# Designing a minibinder against FKBP12

The binder covers a surface of the peptidyl-prolyl isomerase FKBP12 made mostly of loops. The target's glycine-rich stretch from Gly87 to Trp94 offers backbone groups for hydrogen bonding. Nearby lie the target loop around Ala58 and Val59 and the aromatic rings of target Trp40, Phe50 and Tyr86.

Target sequence: MGVEKQVIRPGNGPKPAPGQTVTVHCTGFGKDGDLSQKFWSTKDEGQKPFSFQIGKGAVIKGWDEGVIGMQIGEVARLRCSSDYAYGAGGFPAWGIQPNSVLDFEIEVLSVQ

Starting binder sequence: GSEENLSKEERRFFESLKYWLENRPFIRELFKKAVEKNGLDPKKVIEDLKERMEEYGVDVKMFEDHLKFILKIVDKHDVKDVFKELVKVVQ

Folding the sequences together gives this model.
């Protein structure tokens, strides 16, 4: 359980260190309990790449633990168990039910 | 009537936020500061929490949408009882 990573495209840059700011493209899946159904993407119209400080709890645990191992330019699919995502609380605003497993397809664009 | 009561879906927004306050210490600290500043005023506290999360970049877009829905609920309903349950998490 936890976070499982499947590399789609390897990167060739450095990996983030805790405390650095990582900028990603991301598409999230798992709406209504269906891992084929998208709930959000930074590539949707009106959206932009997402930046966060890694390893600090500013994002869900699956991202803190999954993205720390990704190089700049890497694309991977992260499968996050519910306790590494939004847990028993879910995320109703985007149709994420309690105890949902979520997939995130993430591309690391930069690390600062 | 049902117009004056929170629906099951509306209550889920507050239960989700309560769960995150219980399990995400960083978000809990931001909520605690919002309560300290604004007291037991649901609208002011949630607006302040939203601003603090934006300032620190915490799950930016996802939480922003969630808190916007909560603010719509606060505008339509008396949420004092469910809000007091949230405040207990930081007391």
């Amino acid at each position: 359980m936890g976070v499982e990573k499947q590399v789609i495209r390897p990167g060739n840059g450095p990996k983030p260190a805790p405390g650095q700011t990582v900028t990603v493209h991301c598409t999230g899946f798992g709406k209504d309990g269906d891992l084929s159904q998208k709930f959000w993407s930074t590539k949707d119209e009106g959206q932009k790449p997402f930046s966060f400080q890694i390893g600090k709890g500013a994002v869900i645990k699956g991202w803190d633990e999954g993205v720390i191992g990704m190089q700049i330019g890497e694309v991977a699919r992260l499968r996050c168990s519910s306790d590494y995502a939004y847990g028993a609380g879910g995320f109703p605003a985007w149709g994420i039910q309690p105890n949902s497993v979520l997939d995130f397809e993430i591309e690391v664009l930069s690390v600062q | 009537g049902s117009e004056e009561n929170l629906s099951k879906e509306e209550r889920r927004f507050f239960e989700s936020l309560k769960y995150w306050l219980e399990n995400r210490p960083f978000i809990r600290e931001l909520f605690k500061k919002a309560v300290e500043k604004n007291g037991l005023d649901p609208k002011k506290v949630i607006e302040d929490l939203k601003e603090r999360m934006e300032e620190y970049g915490v799950d930016v877009k996802m939480f922003e949408d969630h808190l916007k829905f909560i603010l719509k609920i606060v505008d339509k309903h008396d949420v004092k009882d469910v809000f007091k349950e949230l405040v207990k998490v930081v007391q």

The 91-residue binder meets this surface with helix 1, the loop after it, helix 4 and the loop before that helix. Structures and binding effects are computed, with each design judged by a model's score for its interface rather than by experiment.

Each design modifies the baseline, meaning the best design so far, and only changes that improve on it carry forward. Target residues are labelled as such, and all others belong to the binder.

## 1. S16N + R24W

Ser16 in helix 1 hydrogen-bonds to the backbone of target Gly90, while Arg24 in the following loop bonds to the backbone of target Gly57 and touches target Val59. With both replaced, the design ranks far lower. The model cannot place the binder reliably, so contacts do not reveal which change is responsible.

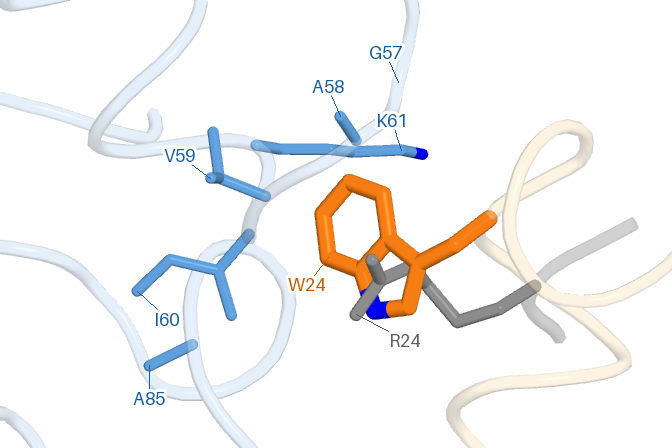
R24W is shown near target Gly57, Val59 and Ile60, with the old side chain gray, the new one orange and target residues blue. Dashes in these pictures mark polar contacts in a single prediction; a bond that most other predictions lack is treated as absent in the text.

## 2. R24V + F63Y

Arg24, beside target Gly57 and Val59, becomes a short valine, and Phe63, which rests on target Phe91, gains a hydroxyl. The pair comes out behind in the prediction, with no dependable binding geometry. Valine cannot make arginine's side-chain hydrogen bond, which may contribute.

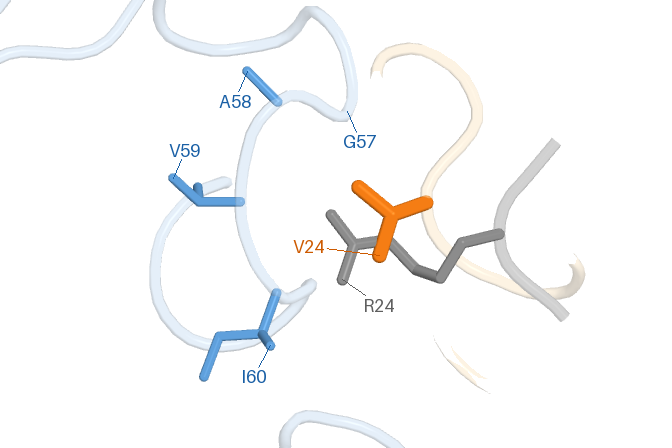
R24V appears beside target Gly57 to Ile60.

## 3. R12Q + F69E

Arg12 in helix 1 lies against target Pro92, and Phe69 in helix 4 against target Ala93. Changing both leaves the ranking about level. Gln12 keeps the proline contact and bonds to the backbone of target Gly89, but Glu69 finds no lasting partner and Ser16 loses its hydrogen bond. These effects may be small or may cancel.

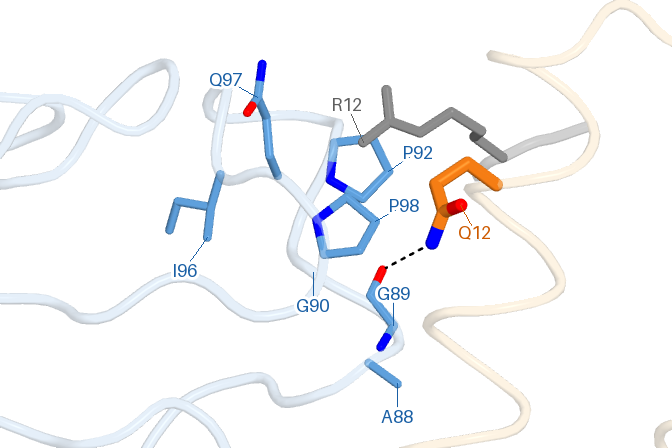
R12Q is drawn with target Gly89, Gly90 and Pro92.

## 4. E9K

This change reverses the charge of Glu9, a helix 1 residue without consistent target contact. By the score, the design is essentially equal to the baseline. Lys9 also stays clear of the target, probably explaining why its charge matters little.

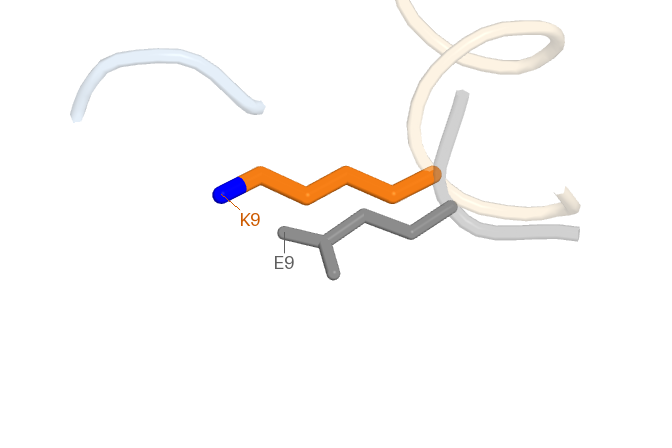
E9K is shown with no target residue near enough to draw.

## 5. F13Y + Y19Q + F26N + F63N

Four aromatic residues change. Phe13 covers target Pro92 and Ala93, Tyr19 lies along target Tyr86 to Gly89, Phe26 grazes target Gly57, and Phe63 meets target Phe91. The modelled interface deteriorates, and the binder's placement becomes uncertain. Removing three rings plausibly costs packing, though no single change can be blamed.

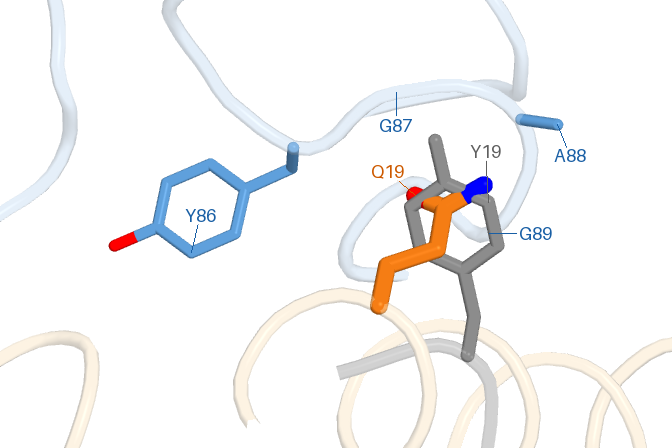
Y19Q sits alongside target Tyr86 to Gly89.

## 6. R12Q

Arg12, next to target Pro92, now changes alone. The design ranks about the same, and the starting sequence remains the baseline. Gln12 again touches the proline and bonds to the backbone of target Gly89. An exposed hydrogen bond may earn little because it replaces bonds to water.

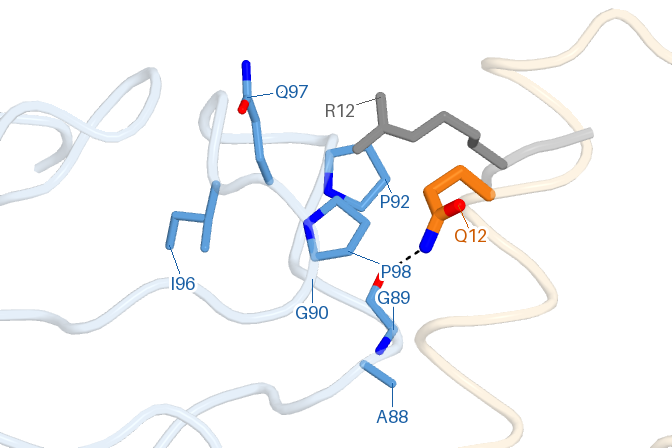
R12Q is seen near target Gly89, Pro92 and Pro98.

## 7. F13Y + V60L + K61Q + H66Q

Phe13 contacts target Pro92 and Ala93, and His66 in helix 4 contacts target Phe91 and Pro92. In the loop before helix 4, Val60 touches target Phe50 and Lys61 touches target Trp94. The combination comes out ahead in the prediction and becomes the baseline.

Leu60 reaches target Trp40 as well as target Phe50. Gln66 lies against target Phe91 and Ala93 and bonds to the latter's backbone, while Tyr13 and Gln61 keep their predecessors' partners. Fuller packing and the added bond are plausible reasons, but the gain belongs to the group.

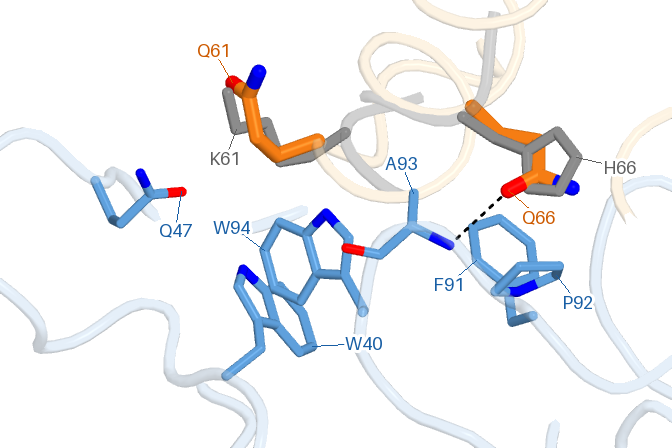
H66Q and K61Q are shown with target Trp40, Phe91, Ala93 and Trp94.

## 8. Y13M + S16Q + V58Y + L60M

Tyr13 and Ser16 both meet the target loop around Pro92, Val58 touches target Ala58, and Leu60 rests on target Trp40 and Phe50. This design is far inferior by the score and has no trustworthy docked arrangement. Larger side chains at binder positions 16 and 58 might crowd the interface.

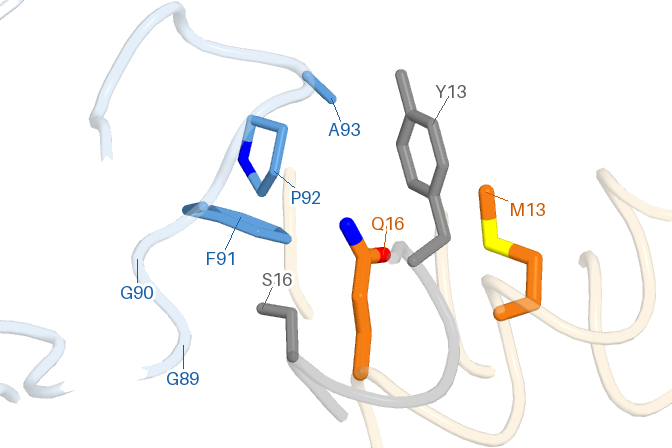
S16Q and Y13M appear next to target Gly89 to Ala93.

## 9. F63Y

Phe63, at the start of helix 4, leans on target Phe91. With tyrosine here the modelled interface improves, and the change is kept.

Tyr63 trades that contact for a hydrogen bond to the backbone of target Ala58. Elsewhere, Tyr19 bonds to the backbone of target Asp83, while Pro25 touches target Gly57 and Phe26 pairs with it backbone to backbone. Ser16, Leu60 and Met62 each give up some packing. The hydroxyl seems to settle the binder into a shifted position that engages more target backbone.

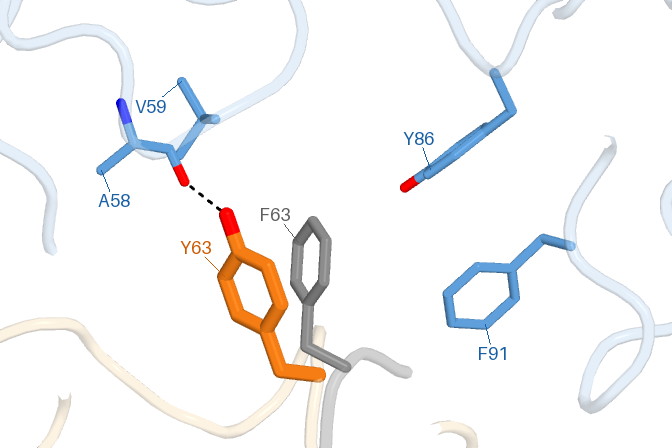
F63Y is drawn among target Ala58, Val59, Tyr86 and Phe91.

## 10. R12Q + R24M

In this baseline, Arg12 touches target Pro92 and Pro98 and bonds to the backbone of target Ile96, while Arg24 only rests against target Val59. The design ranks higher, so both changes carry forward.

Gln12 bonds to the backbone of target Ala88 and Gly89, and Met24 nestles against target Val59, Ile60 and Tyr86. Methionine may suit this nonpolar patch by being longer than valine and more pliable than tryptophan. R12Q alone is neutral in design 6, which points toward Met24, although the baseline differs.

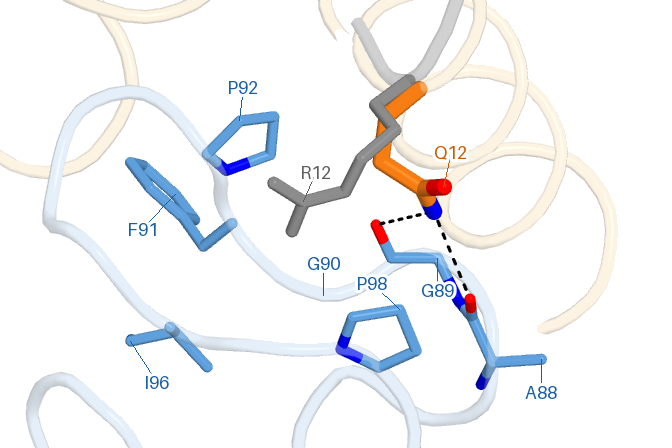
R12Q is shown with target Ala88, Gly89, Pro92 and Ile96.

## 11. E15Q + Y19V + M62Q + D65W

Glu15 skims target Gly89, and Tyr19 bonds to target Asp83 while lying on target Tyr86 and Gly87. Met62 sits among target Trp40, Phe50, Trp63 and Trp94, and Asp65 hydrogen-bonds to the last of these. The design falls far behind in the prediction, without a reliable binding mode. A polar amide among the aromatic rings and the removal of hydrogen-bonding groups could both contribute.

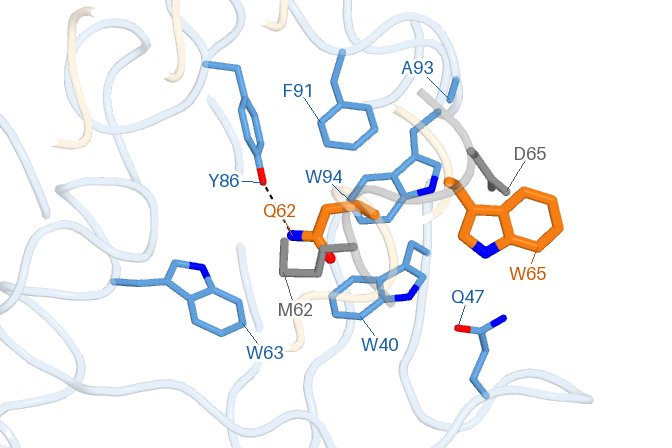
M62Q and D65W appear with target Trp40, Trp63, Phe91 and Trp94.

## 12. Q61I + Y63M

Gln61 touches target Gln47 and bonds to the backbone of target Lys48, while Tyr63 bonds to that of target Ala58. Making both nonpolar gives a design that ranks lower.

Ile61 makes only glancing contacts, Met63 rests on target Phe91, and Asp59 loses its salt bridge to target Lys48. Extra packing by Met62 and Asp65 apparently cannot make up for the missing polar links.

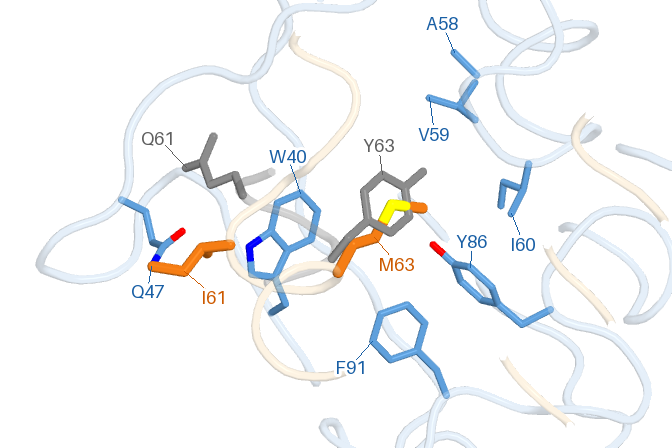
Q61I and Y63M are seen near target Trp40, Gln47, Ala58 and Phe91.

## 13. E15T + Y19H + D59E + Q66D

Glu15 brushes target Gly89, Asp59 forms a salt bridge with target Lys48, and Tyr19 and Gln66 bond to the backbone of target Asp83 and Ala93, respectively. The modelled interface deteriorates sharply.

Thr15 settles against target Gly89 and His19 bonds to target Ala85 instead. Glu59 lacks the salt bridge, Asp66 retains only target Phe91, and Gln61 loses its hold on target Lys48. These polar contacts probably depend on precise side-chain length, though their individual costs are unresolved.

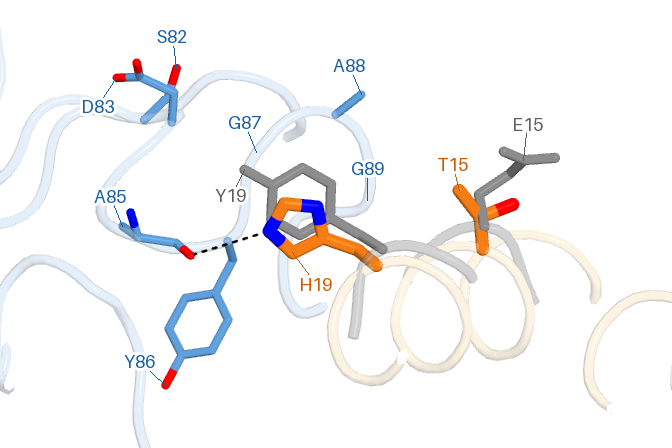
Y19H and E15T are drawn beside target Asp83, Ala85, Tyr86 and Gly89.

## 14. M62E + Q66R

Charged residues replace Met62, in the target's aromatic cluster, and Gln66, which lies along target Phe91 to Ala93. The result is far inferior by the score, and the model finds no convincing placement. Burying glutamate among rings is likely costly, but arginine may also fit poorly.

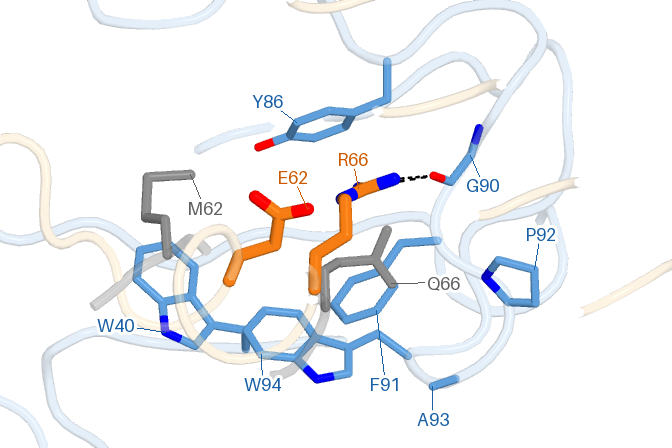
M62E and Q66R are shown with target Trp40, Phe91, Ala93 and Trp94.

## 15. S16H

Ser16 sits against target Gly89 and bonds to the backbone of target Gly90. Histidine here comes out behind in the prediction.

His16 keeps the bond and reaches target Tyr86, Phe91 and Pro92, yet Asp65 loses its bond to target Trp94. The ring may nudge the binder out of position despite adding contacts. A preference for a small residue also fits designs 1 and 8.

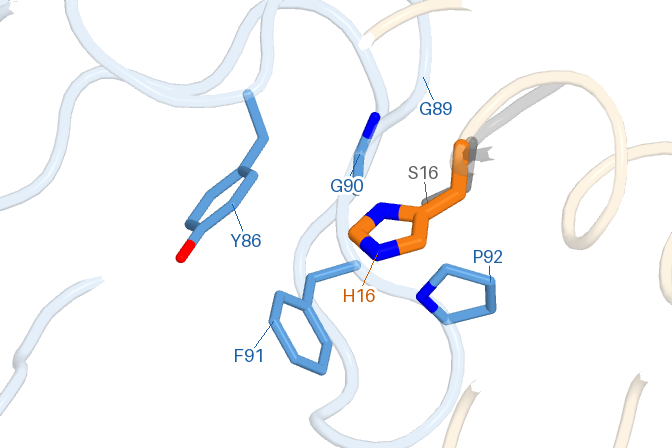
S16H appears against target Tyr86, Gly90, Phe91 and Pro92.

## 16. Y56N + M62I

Tyr56 in helix 3 has only marginal contact with target Lys56, while Met62 touches target Trp40, Phe50, Trp63 and Trp94. The design is superior by the score and becomes the baseline.

The backbone of Asn56 hydrogen-bonds to target Lys56, and Ile62 keeps the aromatic partners except target Trp63. The new bond may help, as may a stiffer hydrophobic side chain, but neither change is tested alone.

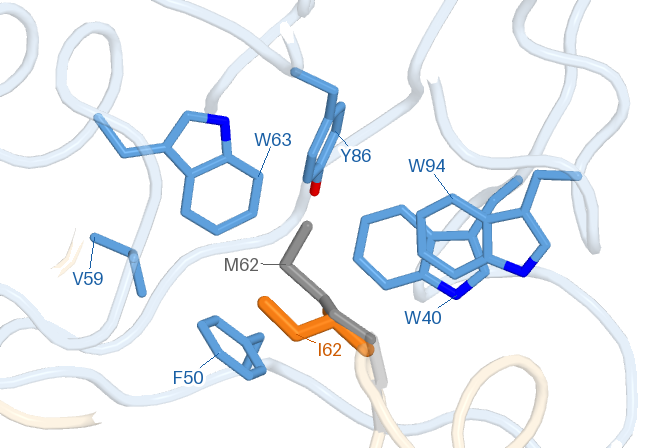
M62I is drawn among target Trp40, Phe50, Trp63 and Trp94.

## 17. Q12T + F26N

Gln12 bonds to the backbone of target Ala88 and Gly89. Phe26 in helix 2 touches target Lys56 and Ala58 and shares a backbone bond with target Gly57. This design ranks much lower.

Thr12 keeps only its contact with target Pro92, and Asn26 preserves the backbone bond but loses target Lys56. Tyr13 and Asp65 also lose hydrogen bonds, suggesting that the shorter side chains loosen the wider interface.

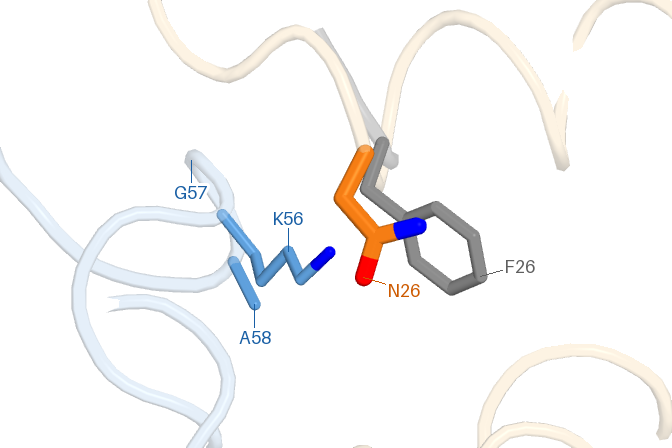
F26N is seen beside target Lys56, Gly57 and Ala58.

## The resulting binder

Design 16 is the best overall, ranking far higher than the start with a confidently predicted interface. It carries R12Q + F13Y + R24M + Y56N + V60L + K61Q + M62I + F63Y + H66Q.

Final sequence: GSEENLSKEERQYFESLKYWLENMPFIRELFKKAVEKNGLDPKKVIEDLKERMEENGVDLQIYEDQLKFILKIVDKHDVKDVFKELVKVVQ

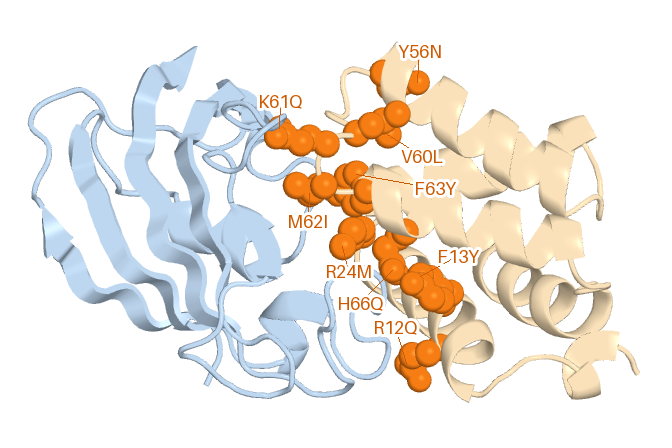
The whole complex shows the target in pale blue and the binder in pale orange, with side chains that differ from the start as orange spheres.

## What this target wants from a binder

The predictions favor hydrophobic packing surrounded by hydrogen bonds to the target's backbone. Binder position 62 suits a nonpolar side chain against target Trp40, Phe50 and Trp94, and position 24 appears to suit a flexible nonpolar one against target Val59 and Ile60.

Among the polar contacts, Tyr63 bonding to target Ala58 has the clearest support. Evidence from combined changes also favors glutamine at binder positions 12, 61 and 66, tyrosine at 13 and 19, phenylalanine at 26, and aspartate at 59 and 65 to meet target Lys48 and Trp94. Binder position 16 does best as a small serine.

The predictions argue against bulk at binder position 16 and, less directly, against polar or charged residues at 62, removing interface rings, or shortening side chains that reach the target's backbone. Added contacts do not guarantee stronger predicted binding, especially when they cost hydrogen bonds elsewhere.